A phenylalanine on one of the target's helices is the landmark of this site, and the starting antibody gathers several heavy-chain side chains around its ring. The target is a bacterial helix-turn-helix transcriptional regulator, and the binder is an antibody Fv.

Target sequence: MDAFEKVLGRVIAQRRKTVGMSQEAVAFRCKLHPTYISQLERGLKSPTIRVLRLIAEALDTSASELLMAAESEGANRPVDE

Starting design: VH: QVQLVQSGAEVKKPGSSVKVSCKASGGSISNSVISWVRQAPGQGLEYLGEVVPIYDFLNYNKKFKGRVTITADKSTSTAYMELSSLRSEDTAVYYCARSDIIGETLDGPFEYWGQGTMVTVSS VL: DVVMTQSPLSLPVTLGQPASISCRSSQSRGPNIDFIHLNWFQQRPGQSPRRLIYKNSNRDSGVPDRFSGSGSGTDFTLKISRVEAEDVGVYYCMQDYMTRYTFGQGTKLEIK

Folding the sequences together gives this model.
């Protein structure tokens, strides 16, 4: 099982690609550094609740939807390390 | 030193389009946020949209329902705003505004403003 | 969308006296971050707008120190410690949130 931050990062990346936004565009909208978005999607950062809600809003969704998707995917995916 | 020079005043008929230019002097607009704001006579300020060329980012105020198109030409340091399907209520001064991205962050929007372009829509 | 409400809408002031303009947002974006989204602009008669203050309290270069911004939550204030003749104009607050930019309706400052 992947660490939760890695699963959440993949969920965020998938949603971002679905809505057609670059990492830089998400960062600009949220007033975050583009490097932070990259690191977060690779599972290298654990976002605060505030940051996760900003990112979810930029992606036209909610933090609860992203967390739900990550919890569901993590439960059903083999560990990939 | 930043200076924004806009194209001249225009008189348009309802149903037509207008395209306003905004030329930046003293540097490239690649790392800039170029925004458009209008002001109807005697009224307040209203945001239309913006472009961030380095990020290929476009944002529009949904109020205009796709009537606004914003572009940038980095080689000439010029941004453009086109408003289509003009109505009499689109009569306003149209401003471009600029802020520069420093170290991949922004100190705040609309730091520098152009002189404004009067667009009059009348029959 | 948020609504930015300014008061007063018309502000006559005697030269040399202080002035205060209030800006209230219809909703908080977060108790510890509302201030990073609040900006102030000045528009002198016949001129383009000019940014005075960004992120609530940061004066732009060339803005006199008699201008100050403060506030938190949903309530923000622009103060002018001693009004001068060149301060005549319309003042706008604006919230910059998630590339949504919402201006208040403006406050017209006049000399009595």
């Amino acid at each position: 099982m992947d660490a939760f931050e890695k699963v959440l990062g993949r969920v965020i990346a998938q949603r971002r690609k679905t809505v057609g936004m670059s990492q830089e565009a998400v960062a600009f909208r949220c007033k975050l550094h583009p490097t932070y978005i990259s690191q977060l999607e690779r599972g290298l950062k654990s976002p605060t609740i505030r940051v996760l809600r900003l990112i979810a809003e930029a992606l036209d969704t909610s933090a609860s939807e992203l967390l739900m998707a990550a919890e569901s995917e993590g439960a059903n995916r083999p560990v990939d390390e | 030193q930043v200076q924004l020079v806009q194209s001249g005043a225009e008189v348009k008929k309802p149903g037509s389009s207008v395209k306003v230019s905004c030329k930046a002097s003293g540097g490239s607009i690649s790392n800039s946020v170029i925004s458009w704001v209008r002001q109807a006579p005697g009224q307040g300020l209203e945001y239309l949209g913006e472009v961030v060329p380095i990020y290929d980012f476009l944002n529009y105020n949904k109020k205009f329902k796709g009537r606004v198109t914003i572009t940038a030409d980095k080689s000439t340091s010029t941004a453009y705003m086109e408003l289509s399907s003009l109505r009499s209520e689109d009569t306003a001064v149209y401003y471009c505004a600029r802020s520069d991205i420093i170290g991949e962050t922004l100190d705040g929007p609309f730091e520098y403003w152009g002189q404004g372009t009067m667009v009059t829509v009348s029959s | 969308d948020v609504v930015m409400t300014q008061s007063p809408l018309s502000l006559p002031v005697t030269l040399g006296q202080p002035a205060s303009i209030s800006c209230r947002s219809s909703q908080s974006r977060g108790p510890n971050i509302d201030f990073i989204h609040l900006n102030w602009f000045q528009q002198r008669p016949g001129q383009s707008p000019r940014r005075l203050i960004y992120k609530n309290s940061n004066r732009d270069s060339g803005v006199p120190d008699r201008f100050s911004g403060s506030g938190s939550g949903t309530d923000f204030t622009l103060k002018i410690s001693r009004v001068e003749a060149e301060d005549v104009g319309v003042y706008y607050c604006m919230q910059d949130y998630m590339t949504r930019y919402t201006f208040g309706q403006g406050t017209k400052l006049e000399i009595k």

Nothing here is measured in a lab: the structures are computed, and each effect is judged from the modelled interface. Binder residues are labelled VH or VL, and all others, like that phenylalanine, F28, belong to the target. Numbering runs sequentially along each chain, not by an antibody scheme. Each candidate is built on and compared with the working design, the best so far.

Q: VL M98, in CDR-L3, lies against target C30, L54, E57 and A58. What does VL M98L do?

A: Predicted affinity increases, and this candidate becomes the working design. Leucine keeps those neighbours and adds target R29, including a backbone hydrogen bond, while VL N32 gains contact with target L54. A branched, less flexible side chain probably fits this largely nonpolar patch more snugly.

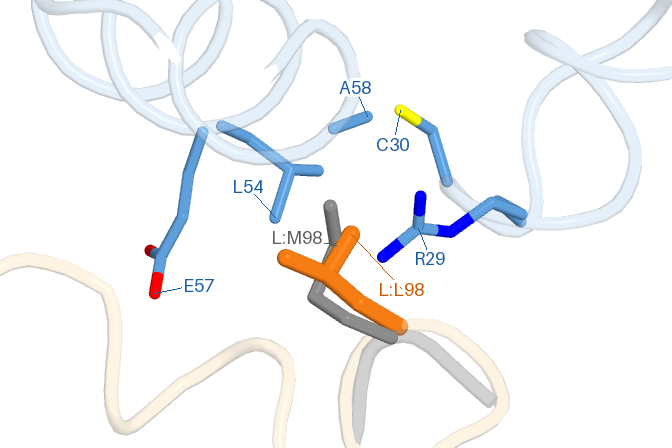
VL M98L beside target R29, C30, L54, E57 and A58, with the old side chain gray, the new one orange and target residues blue. These views use one predicted model apiece and draw its polar contacts as dashes; only those that persist from model to model count as bonds in the text.

Q: VH L106, in CDR-H3, rests against target F28. How does VH L106T fare?

A: The substitution is predicted to impair binding and is set aside. The smaller, more polar threonine only grazes F28. VL N32 and VL T99 gain hydrogen bonds, but VL N32 loses target L54 and VL L98 loses target C30. In this background, the lost packing may outweigh the new bonds.

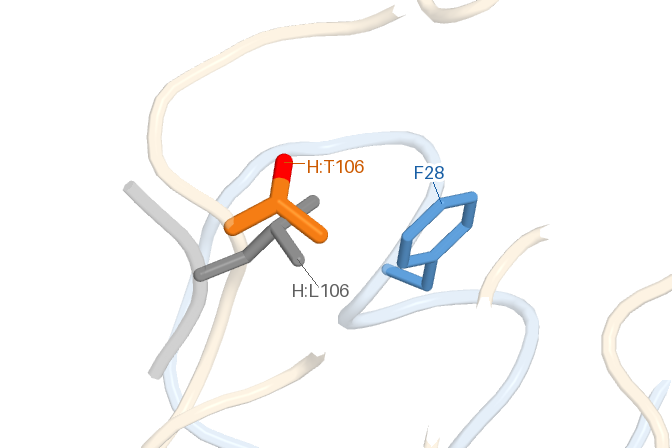
VH L106T next to target F28.

Q: VL N32, in CDR-L1, touches target R53 and L54. What happens with VL N32L?

A: Predicted affinity decreases, so the working design stands. Leucine is similar in size to asparagine and touches the same residues, which leaves no clear explanation in the contacts.

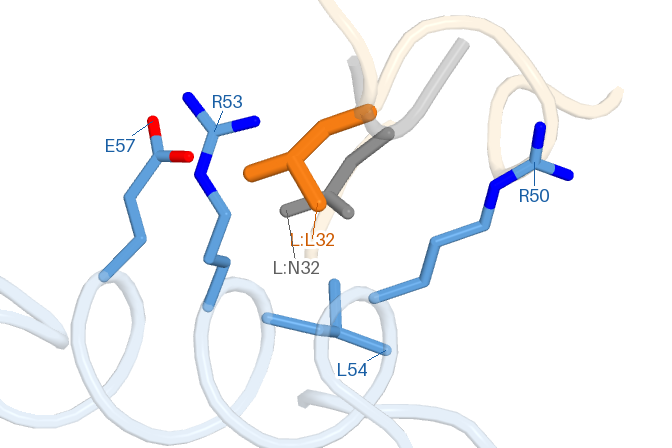
VL N32L with target R50, R53, L54 and E57.

Q: VH E104, in CDR-H3, sits against target H33 and hydrogen-bonds to it. What comes of VH E104Y?

A: A predicted gain, which is carried forward. Tyrosine gives up the hydrogen bond but spreads across target L32, H33 and P34. This loop offers a leucine, a histidine ring and a proline, a surface likely to suit a broad aromatic face better than a carboxylate.

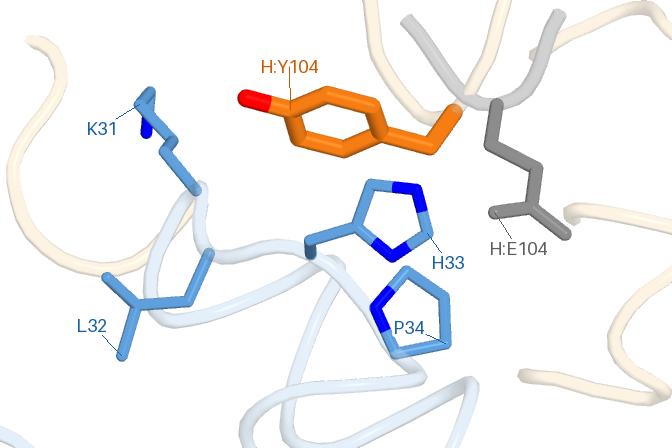
VH E104Y alongside target K31, L32, H33 and P34.

Q: VL L98 nestles among target R29, C30, L54, E57 and A58. How does the patch take VL L98F?

A: The result is a predicted loss, and leucine stays. Phenylalanine makes a backbone hydrogen bond to target R29 but no longer packs against it, while retaining the other neighbours. CDR-L1 gains hydrogen bonds to target R53 and E57. The ring may simply fit less well, at a cost those bonds do not repay.

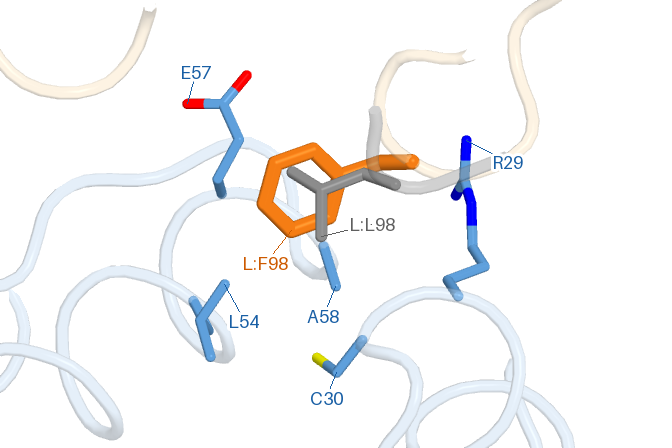
VL L98F among target R29, C30, L54, E57 and A58.

Q: VH Y55, in CDR-H2, touches target E24 and F28, while VL L98 occupies the patch around target C30 and L54. What about VH Y55F + VL L98V?

A: The pair is predicted to impair binding, and neither is kept. Phenylalanine preserves the tyrosine's contacts. Valine has a backbone hydrogen bond to target R29 but stops packing against it and C30, and VL Y97 loses its hydrogen bond to target E57. Valine may be too short, though the two effects cannot be separated.

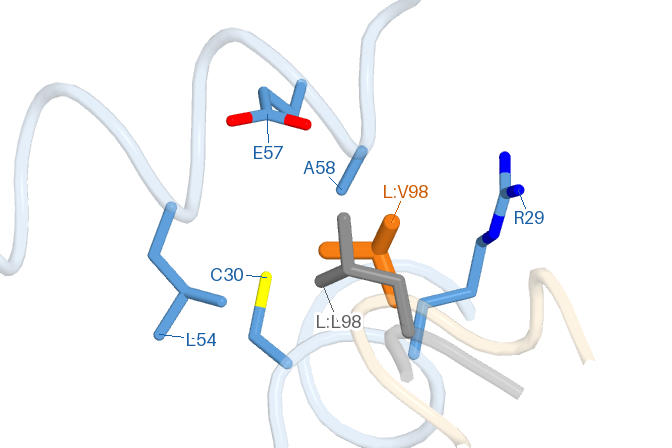
VL L98V with target R29, C30, L54, E57 and A58.

Q: VH L106 still rests on target F28, and VL N32 now only brushes target R50, R53, L54 and E57. What does VH L106T + VL N32L give?

A: Predicted affinity increases, and both substitutions enter the working design. Threonine again makes little contact with F28, but VL L32 settles against target R50, and VH Y55 gains a backbone hydrogen bond to target S22.

Each substitution alone was a predicted loss, so together they may let the Fv seat itself a little differently. The single candidates also lacked VH Y104, however, and that change of background could contribute.

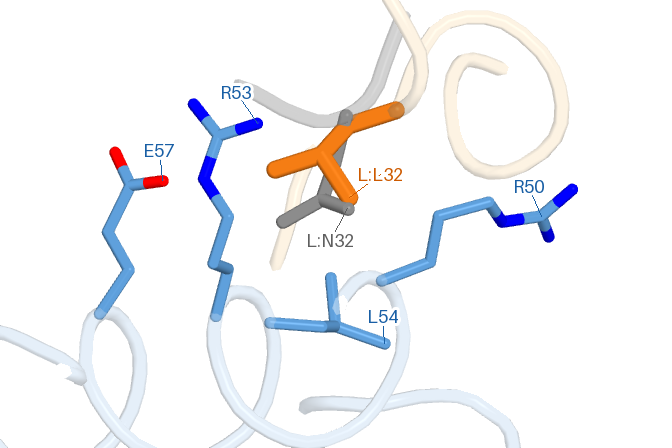
VL N32L near target R50, R53, L54 and E57.

Q: VH Y55 now combines that bond to target S22 with packing against E24 and F28. What is the effect of VH Y55G?

A: Predicted affinity decreases sharply, so tyrosine stays. Glycine scarcely reaches target S22, E24 and A25, and the salt bridge from VL R29 to target E57 also disappears. Removing the ring takes away packing surface and probably loosens the loop.

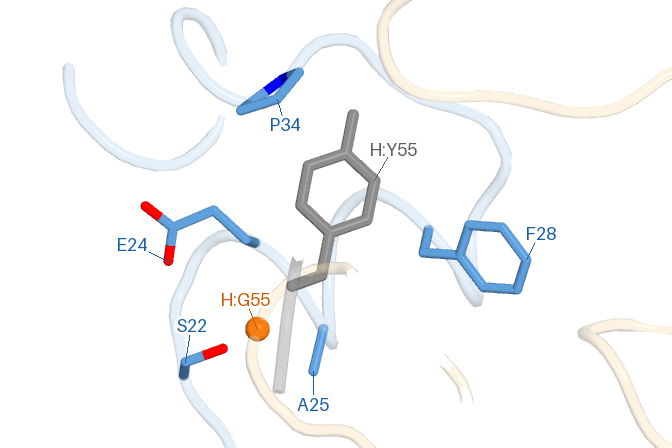
VH Y55G with target S22, E24, A25, F28 and P34.

Q: VL L32 leans on target R50. What does VL L32F bring?

A: It brings a predicted loss and is dropped. Phenylalanine touches target R53 and L54 as well as R50, so missing contacts are not the explanation. The larger ring may be awkward to accommodate.

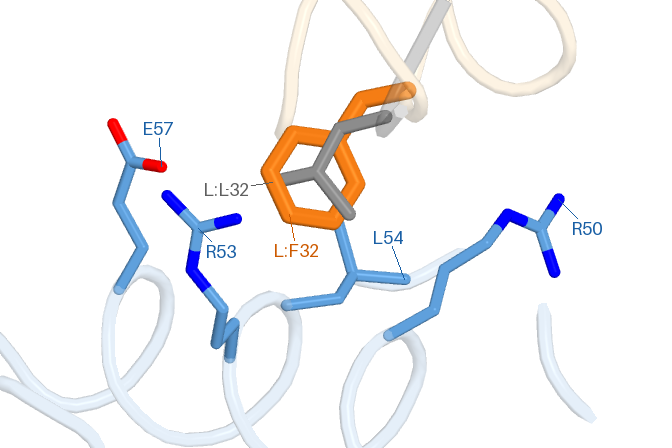
VL L32F beside target R50, R53, L54 and E57.

Q: VH V52, in CDR-H2, is one of the side chains touching target F28. How does VH V52Y turn out?

A: It is predicted to impair binding severely, and valine is retained. Tyrosine still touches F28, but VH V33 and VH F57 both lose that ring, and VH Y55 loses its bond to target S22. A new contact between VL L32 and target E57 does not compensate. The bulky tyrosine seems to crowd its neighbours out of a shared pocket.

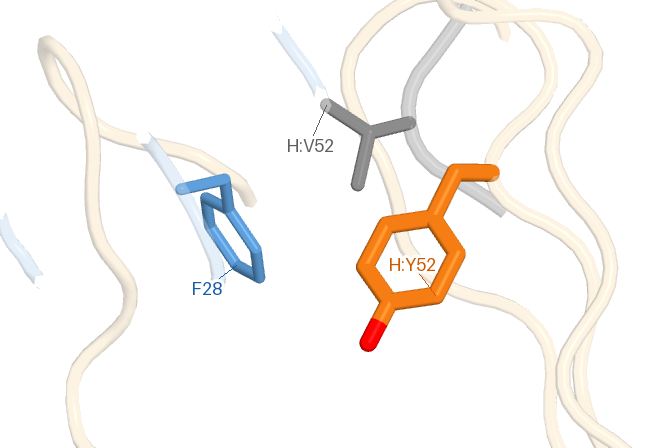
VH V52Y next to target F28.

Q: VH Y104 covers target L32, H33 and P34. What follows from VH Y104L?

A: A large predicted loss follows, leaving the working design unchanged. Leucine reaches H33 and P34 but not target L32, although VL L32 picks up target L54. With tyrosine ahead of both glutamate and leucine, the loop appears to reward aromatic breadth more than hydrophobicity alone.

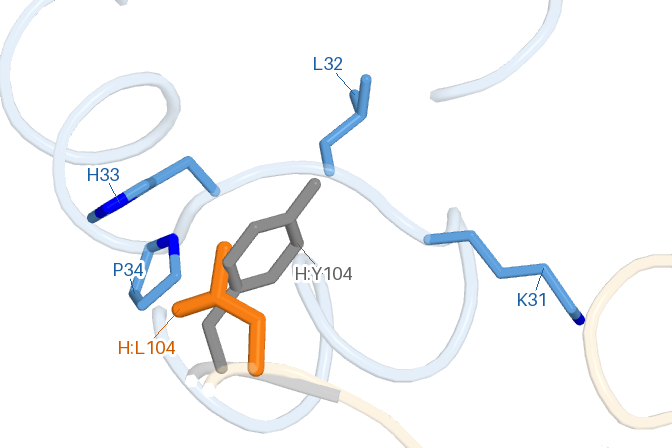
VH Y104L alongside target K31, L32, H33 and P34.

Q: VL T99, in CDR-L3, contacts target F28 and R29. What does VL T99I do?

A: Predicted affinity decreases steeply, and threonine stays. Isoleucine keeps the same neighbours and VL L32 gains target L54, but VL R100 loses its salt bridge with target E57. The extra bulk or the missing hydroxyl may disturb how the loop presents that arginine.

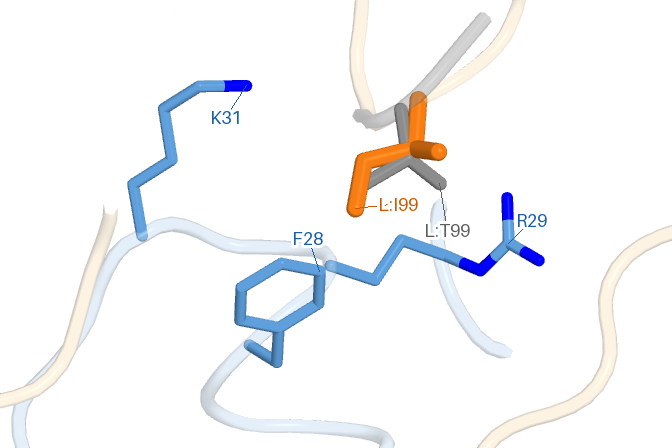
VL T99I with target F28, R29 and K31.

Q: VL R100 forms salt bridges with target E57 and D60 and hydrogen-bonds to the E57 backbone, while sitting near the like charge of target R29. How does VL R100W fare?

A: The candidate shows a large predicted loss and is discarded. Tryptophan lies against target R29, ending the repulsion but also the salt bridges and hydrogen bond. Other contacts reshuffle, with VL L98 losing target C30 and VH F57 losing target M21. Pairing with the acidic residues is probably worth much more than the repulsion costs.

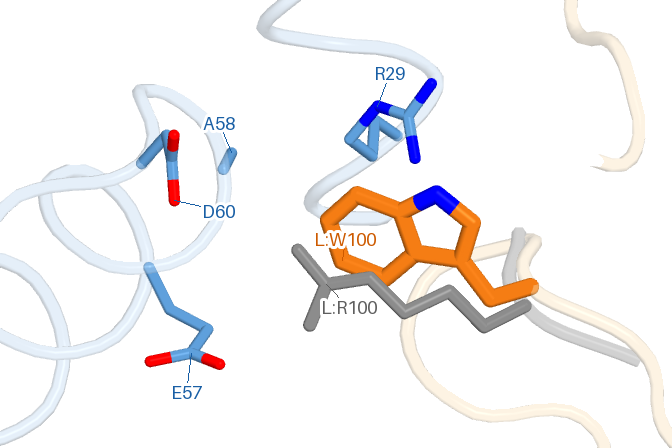
VL R100W among target R29, E57, A58 and D60.

Q: In CDR-L1, VL D34 forms a salt bridge with target R50, and VL F35 lies against target R50 and L54. What happens with VL D34Q + VL F35I?

A: Together they are predicted to impair binding greatly, and neither is adopted. The complex cannot be modelled reliably, so the new contacts are unknown. Removing both a negative charge and an aromatic ring from around R50 is a plausible cause, but either substitution could dominate.

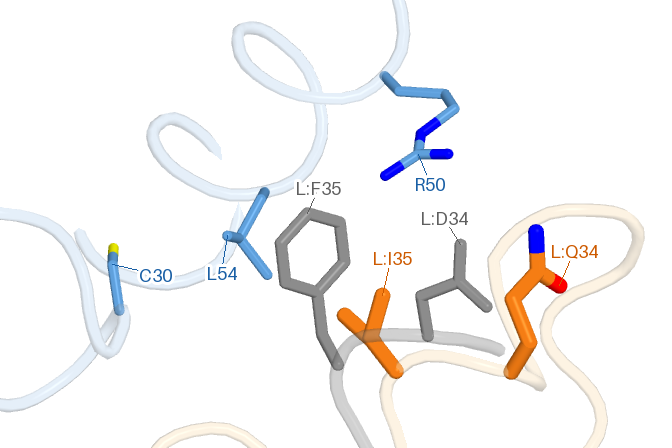
VL D34Q + VL F35I laid onto the working design's pose, with target C30, R50 and L54.

Q: VL R29, also in CDR-L1, makes a salt bridge with target E57, and VL L32 touches target R50. What comes of VL R29L + VL L32F?

A: Predicted affinity decreases markedly, so the working design holds. VL L29 finds no consistent partner, while VL F32 stays on target R50. Some contacts form elsewhere, but the VL D34 salt bridge, the VH Y55 bond to target S22 and the VH F57 contact with target F28 all go. Since VL L32F alone costs less, losing the arginine's charge pairing likely adds to the damage.

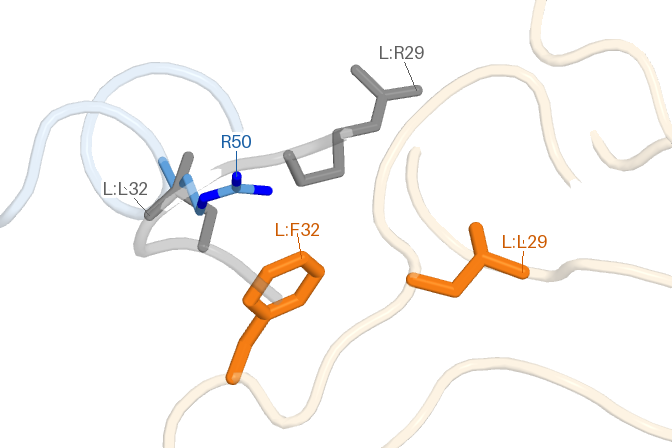
VL R29L + VL L32F near target R50, with the old binder laid onto the new pose.

Q: VL L98 fills the patch around target C30, L54 and A58, and VL T99 meets target F28 and R29. What about VL L98Q + VL T99F?

A: This is a large predicted loss, and both are left behind. No trustworthy pose emerges from which to read contacts. A polar amide in a mostly nonpolar patch and a big ring in a threonine's space could each be responsible.

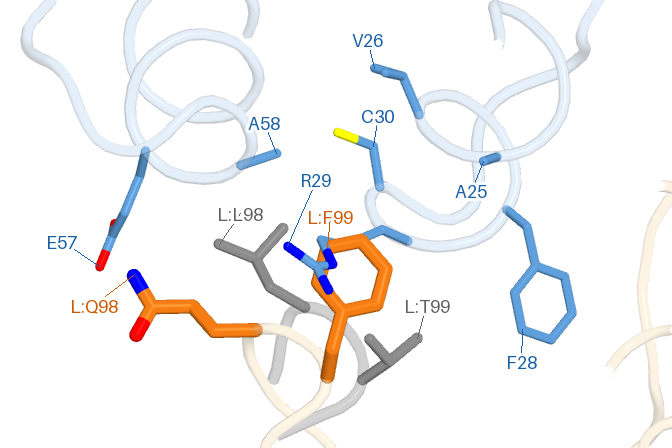
VL L98Q + VL T99F laid onto the working design's pose, with target residues including F28, R29, C30, E57 and A58.

Q: VH T106 only skims target F28. What is the effect of VH T106N?

A: The substitution is predicted to impair binding strongly, so threonine remains. Asparagine makes fuller contact with F28, but the pose shifts: VL L32 leaves target R50, VL L98 leaves target C30, and VL Y97 loses its hydrogen bond to target E57. This position may matter more for how the Fv sits than for what it touches.

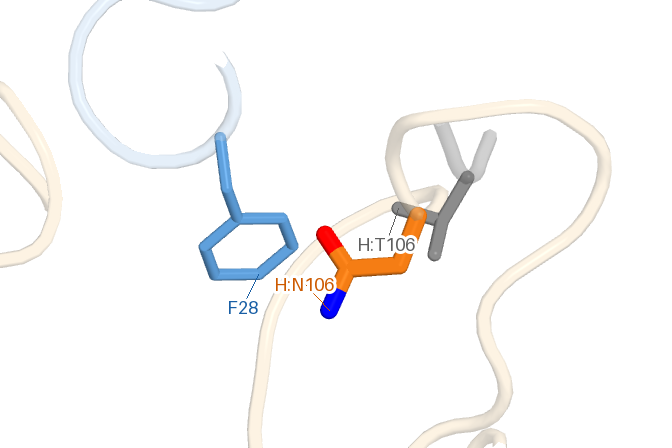
VH T106N next to target F28.

Q: VH Y55 lies against target F28 and the acidic E24, with a backbone hydrogen bond to target S22. What does VH Y55K give?

A: Predicted affinity decreases, and tyrosine is kept. Lysine forms a salt bridge with E24 and still touches F28, but the S22 bond is gone. VH F57 also loses target M21, VH Y104 loses target P34, and VL R100 loses its salt bridge with target E57. Lysine's long chain may replace part of the ring's packing, which would fit a smaller predicted loss than with glycine.

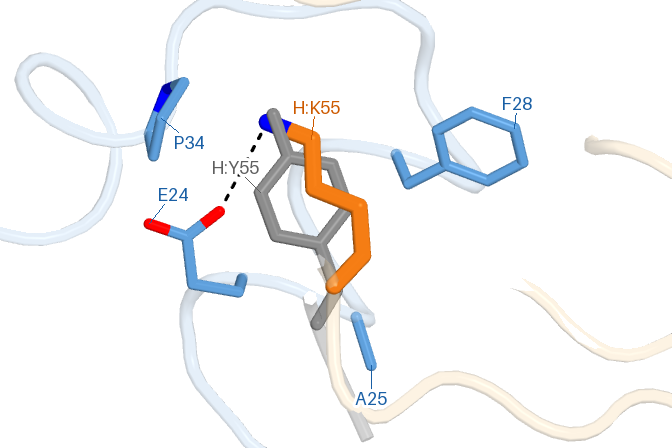
VH Y55K with target E24, A25, F28 and P34.

The best design overall carries VH E104Y + VH L106T + VL N32L + VL M98L. It shows a large predicted gain over the start, and its interface is modelled with confidence.

Final design: VH: QVQLVQSGAEVKKPGSSVKVSCKASGGSISNSVISWVRQAPGQGLEYLGEVVPIYDFLNYNKKFKGRVTITADKSTSTAYMELSSLRSEDTAVYYCARSDIIGYTTDGPFEYWGQGTMVTVSS VL: DVVMTQSPLSLPVTLGQPASISCRSSQSRGPLIDFIHLNWFQQRPGQSPRRLIYKNSNRDSGVPDRFSGSGSGTDFTLKISRVEAEDVGVYYCMQDYLTRYTFGQGTKLEIK

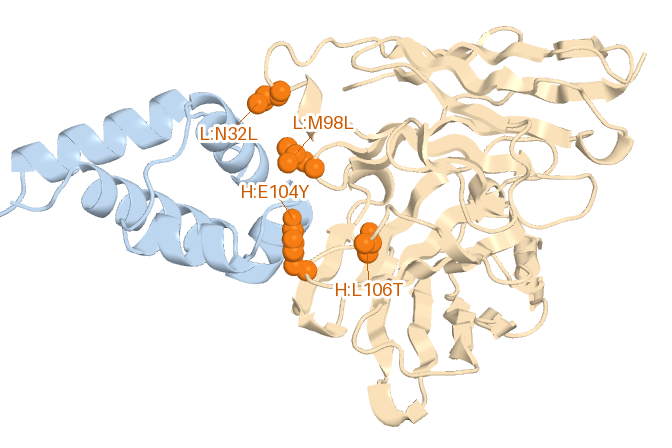
The whole final complex, with the target pale blue, the binder pale orange and side chains that differ from the start as orange spheres.

Around target F28, the predictions favor a shared pocket of small valines at VH 33 and 52 and aromatic rings at VH 55 and 57, with tyrosine preferred to glycine or lysine at VH 55. They favor another tyrosine at VH 104, across the target's L32 to P34 loop. The patch around target C30, L54 and A58 does best with leucine at VL 98, next to a compact threonine at VL 99.

The light chain supplies the charge matching in the model: VL R29 and VL R100 for target E57, VL R100 again for target D60, VL D96 for target K31, and VL D34 for target R50, with the VL F35 ring alongside. Threonine at VH 106 and leucine at VL 32 are favored as a pair, in a design that already has VH Y104.

The predictions disfavor extra bulk at VH 52 and at VL 32, 98 and 99, asparagine at VH 106, removing the rings at VH 55 or 104, and giving up the light chain's salt bridges. Against this target, they tend to favor preserving contacts across both chains over adding a new one at their expense.